A tryptophan, set in a loop with a phenylalanine close by on either side, was the landmark of this site on a cysteine-rich CPCC domain-containing protein from Deinococcus. The binder was a 123-residue nanobody. All structures and binding outcomes here were model predictions, and experiments might show otherwise.

Target sequence: MTEEEKRACRVCGLLDPPPYFPYGEDGFSWDFDICDCCGVMHGYEDITVEGARAYRQQWLAAGGVWQHPSSQPPPEQWDLQQQLSHIPTPFK

Starting nanobody: QVQLQESGGGLVQAGDSLRLSCAASGRNLNIIYMGWFRQAPGKEREFVAASTRGLKYADSVKGRFTISRNNAKNTVYLQMNSLKPEDTAVYYCVAVFNDGDGTFDYRGLKPYWGQGTQVTVSS

In silico complex, binder last:
Amino acid sequence: MTEEEKRACRVCGLLDPPPYFPYGEDGFSWDFDICDCCGVMHGYEDITVEGARAYRQQWLAAGGVWQHPSSQPPPEQWDLQQQLSHIPTPFK
Amino acid sequence: QVQLQESGGGLVQAGDSLRLSCAASGRNLNIIYMGWFRQAPGKEREFVAASTRGLKYADSVKGRFTISRNNAKNTVYLQMNSLKPEDTAVYYCVAVFNDGDGTFDYRGLKPYWGQGTQVTVSS
Repeated sequence: MTEEEKRACRVCGLLDPPPYFPYGEDGFSWDFDICDCCGVMHGYEDITVEGARAYRQQWLAAGGVWQHPSSQPPPEQWDLQQQLSHIPTPFK
Repeated sequence: QVQLQESGGGLVQAGDSLRLSCAASGRNLNIIYMGWFRQAPGKEREFVAASTRGLKYADSVKGRFTISRNNAKNTVYLQMNSLKPEDTAVYYCVAVFNDGDGTFDYRGLKPYWGQGTQVTVSS
């Protein structure tokens, strides 16, 4: 898994600025914070590939809306499909 | 097959302490993390604490609860001090294993949940 993939939310592909890794540098040290974009808790719904995909499907079916813009506002040129492209390959 | 055995719940008064335990049974377990979630009536299950490579706590319990882990016994503990009525919930143990041969594989991750133990804090 690349360094960029280690920073990406496994549900929605949100990239947090370095040196923040929601799953730790080893990919197995979940931080239990809530993703500001999709609302997933890292280490709860996204432990397994199947769980991450199921949460993503529900979030997209609800419109793929940014969940916590007061905590972290979306970028001005935010594009959902571009963000989804950052999802690490095993979790796509 | 892994089984989790929780213990230590009960009815206490505000300000009291409780210690929860959760033991994972099985041989040669490759435990990635163990932790605690809780669910109050009418609410969604919420994170309490986890022992990964570091210790993680929900903001609502920081300074009052302490998680610890005995790897030789595959057991996690939650020391709950200064209990408040809002801590009333069913507390669930979680353990996440890698079901591989020591190689970390995202498809081999296996989460297991305990049946829960009731903690009731009266005012």

Numbering runs sequentially along each chain and follows no antibody scheme. At the start, the binder's CDR1 and CDR3 met the target tryptophan, W30. CDR2 lay against target F32, CDR3 against target F28, and the framework against target M41 and Y44. Each variant was made from, and compared with, the best design so far, called the incumbent.

## Variant 1: Y33→W

With Y33→W in the binder's CDR1, the complex was predicted to form less readily. The tyrosine had rested against target W30 and F32 and hydrogen-bonded to the backbone of G43. The variant could not be placed reliably, but a bulkier indole may have been unable to reproduce that arrangement.

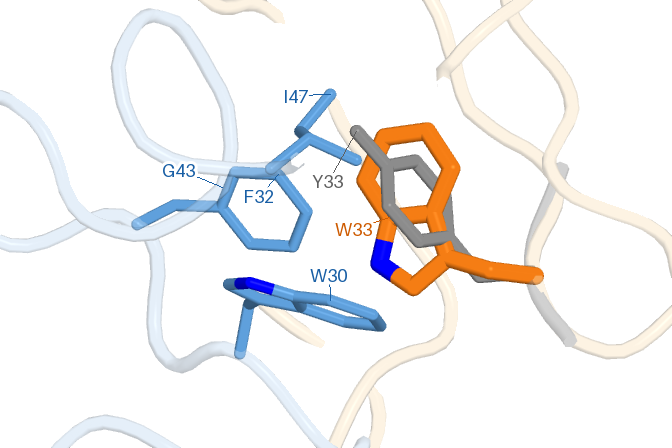
Y33→W overlaid on the incumbent's pose, with the old side chain gray, the new one orange, and target W30, F32, G43 and I47 blue. Each close-up shows one of several predicted models, with close polar atoms joined by dashes; the discussion ignores those that don't recur across predictions.

## Variant 2: K56→Y

K56→Y in CDR2 rendered the binder far less potent in predicted binding. The lysine had lain against target F32, and no dependable pose emerged with tyrosine. A rigid ring perhaps fitted poorly where a flexible chain had served.

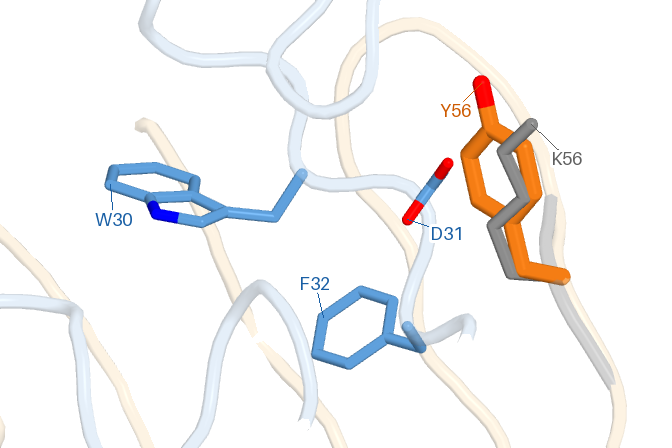
K56→Y overlaid on the incumbent's pose, beside target W30, D31 and F32.

## Variant 3: R53→Y

Against the incumbent, the R53→Y variant lost heavily on predicted affinity. This CDR2 arginine had formed a salt bridge with target D26. Loss of the charge pair was a plausible cause, although the new binding geometry was uncertain.

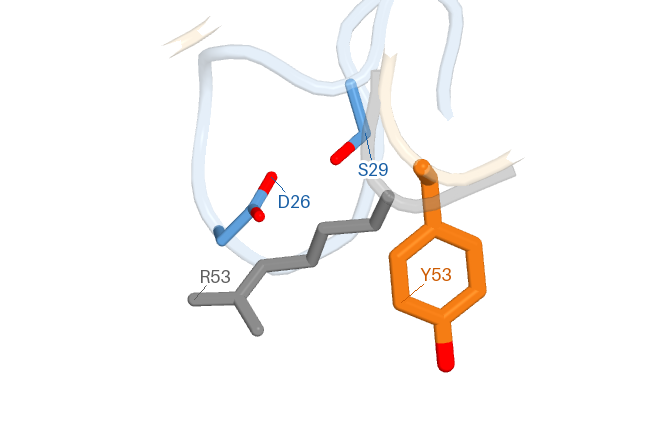
R53→Y with target D26 and S29.

## Variant 4: A50→P + R53→N + P111→L

After A50→P + R53→N + P111→L, the complex was expected to form far less readily. Binder A50 had touched target F32, binder R53 had paired with target D26, and binder P111 had met target T48. Removing the salt bridge or straining CDR2 with proline could have hurt, but the effects were inseparable and the pose unresolved.

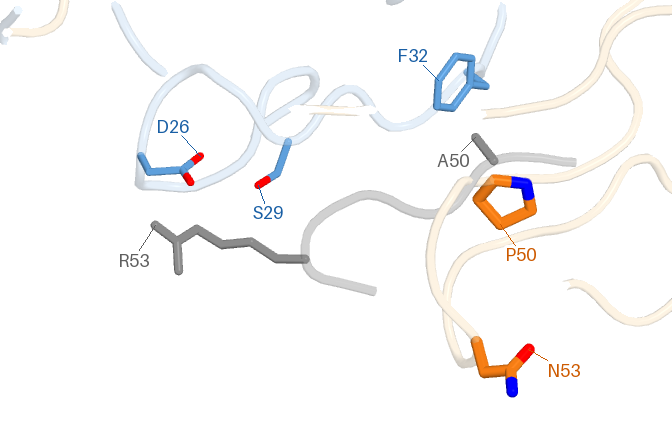
R53→N and A50→P overlaid on the incumbent's pose, near target D26, S29 and F32.

## Variant 5: T52→R + F97→Y

T52→R + F97→Y left the binder much less potent in modelled binding. T52 in CDR2 had leaned on target F32, whereas F97 in CDR3 had made no consistent target contact. Arginine may have crowded the interface, though no trustworthy pose supported this. The starting design remained the incumbent.

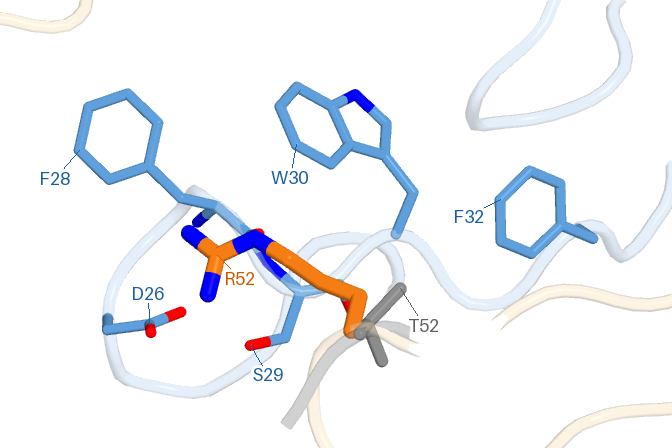
T52→R overlaid on the incumbent's pose, among target D26, F28, S29, W30 and F32.

## Variant 6: F104→I + P111→A

The F104→I + P111→A variant won on predicted affinity and became the incumbent. In CDR3, F104 had packed against target F28, which the isoleucine only grazed. Proline 111 had met target T48, while the alanine settled against I47. That aliphatic contact or a freer backbone may have helped, but neither mutation was tested alone.

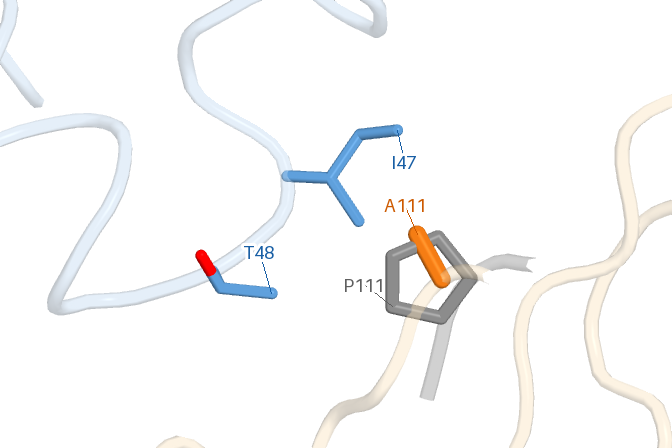
P111→A with target I47 and T48.

## Variant 7: Y33→D + Y106→R + A111→V

With Y33→D + Y106→R + A111→V, the complex was computed to form far less readily, and its geometry was unclear. Binder Y106 had nestled among target M1, R10, F28, P90 and F91. Putting charges in place of both tyrosines probably suited their largely nonpolar surroundings badly. Valine also added bulk where binder A111 had met target I47.

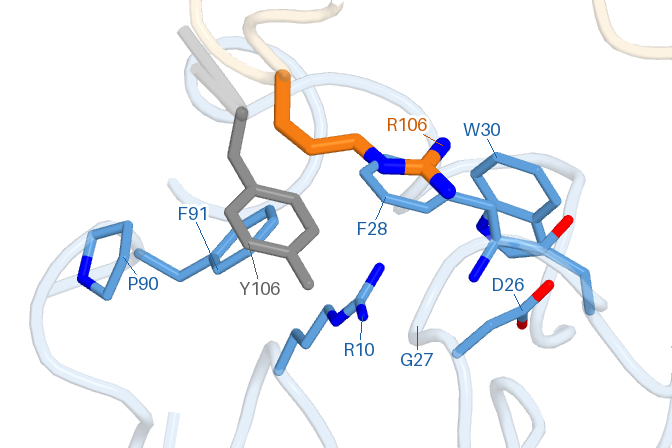
Y106→R overlaid on the incumbent's pose, with target residues including R10, F28, P90 and F91.

## Variant 8: K56→V + Y106→V

K56→V + Y106→V sharply reduced the binder's predicted potency and gave no reliable pose. A short, branched valine probably could neither reach target F32 as the lysine had, nor replace the tyrosine ring beside target F28, P90 and F91. Either mutation could have dominated.

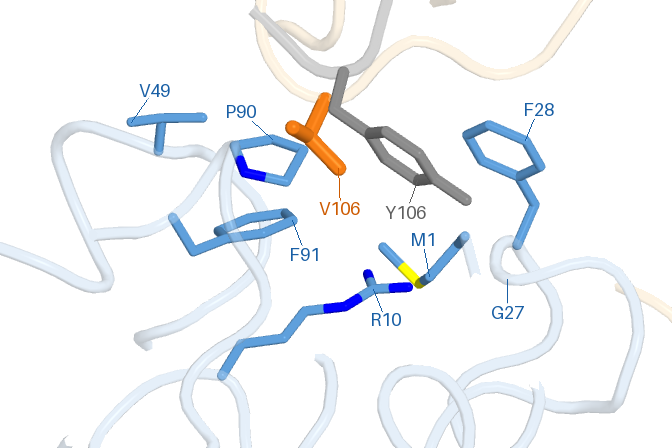
Y106→V overlaid on the incumbent's pose, with target residues including M1, R10, F28, P90 and F91.

## Variant 9: K110→S

The K110→S variant roughly tied with the incumbent on predicted affinity and was not retained. Lysine and serine alike only brushed target T48, consistent with a CDR3 position at the margin of the interface.

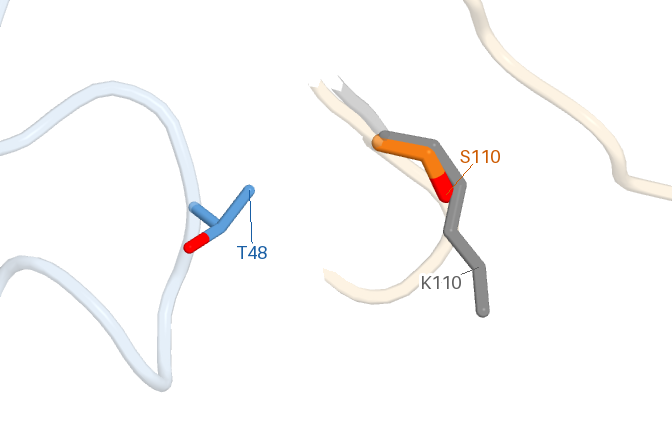
K110→S beside target T48.

## Variant 10: I32→V + Y33→F + I104→L

After I32→V + Y33→F + I104→L, the complex was predicted to form much less readily. Binder I32 had contacted target F28 and W30, and binder I104 had skimmed that same F28. Phenylalanine kept the ring of binder Y33 but lacked its hydroxyl, the likely link to the backbone of target G43. Each mutation was conservative, yet together they left no well-defined pose, and none could be singled out.

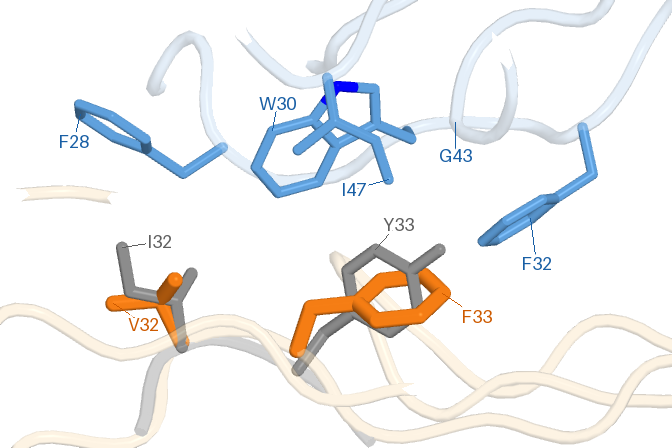
Y33→F and I32→V overlaid on the incumbent's pose, with target F28, W30, F32, G43 and I47.

## Variant 11: L109→V

L109→V in CDR3 rendered the binder more potent in predicted binding and was carried forward. Leucine had touched target F28 and W30. Valine kept only F28, while binder V96 gained contact with target W30, suggesting that the shorter side chain let the loop repack around the tryptophan.

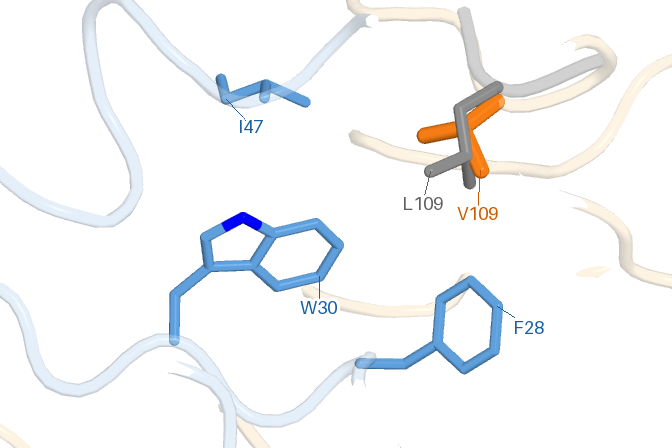
L109→V with target F28, W30 and I47.

## Variant 12: Y33→S

Against the new incumbent, the Y33→S variant lost on computed affinity. Serine scarcely reached target W30 and kept neither the F32 contact nor the G43 hydrogen bond. Binder T52 shifted from target F32 to W30, and binder F37 picked up target F32, but this apparently did not compensate for the missing tyrosine.

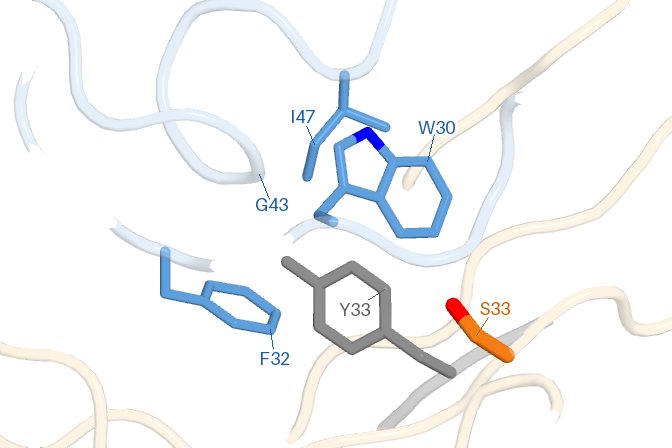
Y33→S with target W30, F32, G43 and I47.

## Variant 13: T52→G + R107→E + V109→L

With T52→G + R107→E + V109→L, the complex was predicted to form more readily, and this variant became the incumbent. Glycine gave up the threonine's contact with target F32, and the restored leucine regained target W30. Glutamate, like the arginine before it, only grazed target V49. Elsewhere, binder F37 gained target F32 and M41, and binder K56 hydrogen-bonded to the backbone of target W30.

Glycine may have let CDR2 settle closer. Glutamate may have eased repulsion within the binder, whose R107 had lain near R53 in the starting design. The gain could be assigned only to the combination.

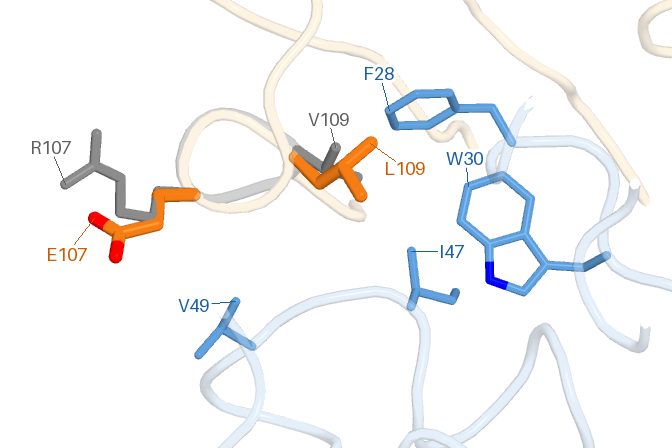
V109→L and R107→E with target F28, W30, I47 and V49.

## Variant 14: K110→S

K110→S, tried on this new background, raised the binder's predicted potency and was kept. Both side chains again made only glancing contact with target T48, and binder I32 lost its contact with target F28. The contacts did not explain the gain, or why the same mutation had earlier tied.

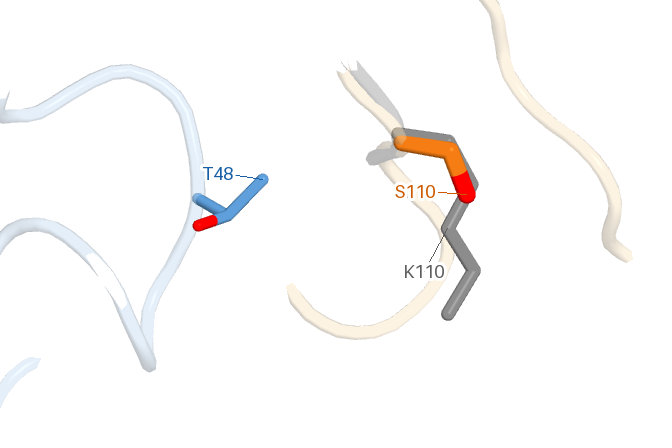
K110→S next to target T48.

## Variant 15: Y33→K

The Y33→K variant lost by a wide margin on predicted affinity and could not be positioned with confidence. Lysine presumably brought an unfavorable charge against target W30 and F32, while imitating neither the tyrosine's flat face nor its hydrogen-bond geometry at target G43.

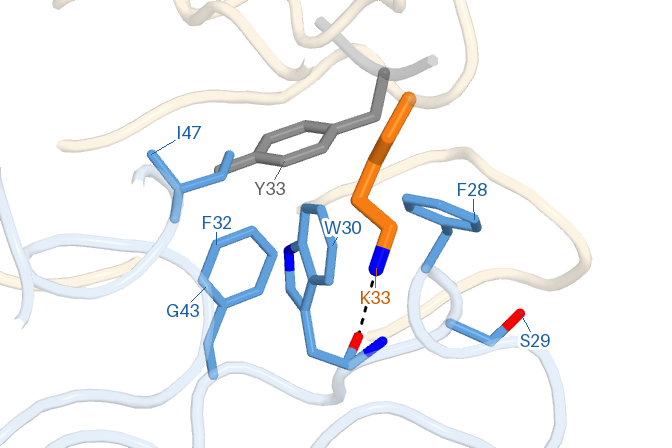
Y33→K with target residues including W30, F32 and G43.

## Variant 16: R53→S + K56→F + F97→I

After R53→S + K56→F + F97→I, the complex was expected to form far less readily. Serine touched target S29, but the salt bridge to D26 was gone. The new phenylalanine lay against target D31 and F32 without the lysine's hydrogen bonds to the backbone of S29 and W30. Binder position 97 still made no lasting target contact.

Binder I32 and V96 gained target F28 and W30, respectively. However, binder F37 lost target F32 and M41, and binder R45 lost its hydrogen bond to the backbone of target G39. The new packing seemed a poor exchange for the polar anchors.

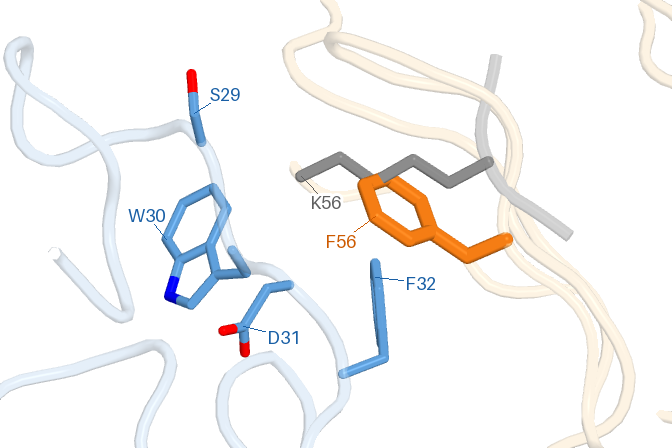
K56→F with target S29, W30, D31 and F32.

## The resulting design

Variant 14 was the best overall, with predicted binding far better than at the start. It carried T52→G + F104→I + R107→E + K110→S + P111→A, position 109 having returned to leucine.

Final nanobody: QVQLQESGGGLVQAGDSLRLSCAASGRNLNIIYMGWFRQAPGKEREFVAASGRGLKYADSVKGRFTISRNNAKNTVYLQMNSLKPEDTAVYYCVAVFNDGDGTIDYEGLSAYWGQGTQVTVSS

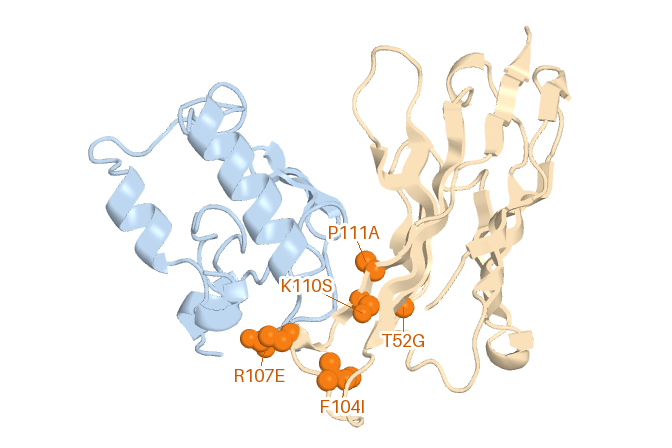
The whole final complex, with the target pale blue, the binder pale orange, and side chains that differ from the start as orange spheres.

The predictions favored a binder that covered the target's aromatic residues and made polar contacts around them. Tyrosine was preferred at binder position 33, where it both packed against target W30 and F32 and bonded to the G43 backbone. Tryptophan, serine and lysine each did worse there. In CDR2, the preference was for arginine at 53, paired with target D26, and lysine at 56, lying along target F32 and bonding to the backbone of S29 and W30. Binder Y106 spanned target M1, R10, F28, P90 and F91, although it was only ever replaced alongside other mutations.

Aliphatic side chains filled out the modelled interface, with binder I32, I104 and L109 on the target's F28 and W30 patch, and binder V96 and A111 on target I47. The framework aromatics F37, F47 and W113 together covered target F32, M41 and Y44, while binder R45 formed a salt bridge with target E45.

The predictions disfavored trading the CDR2 cations for rings, or the contacting tyrosines for charged or small residues. They favored keeping those anchors and placing small side chains at binder positions 52, 110 and 111, with each such mutation judged in the context of the others.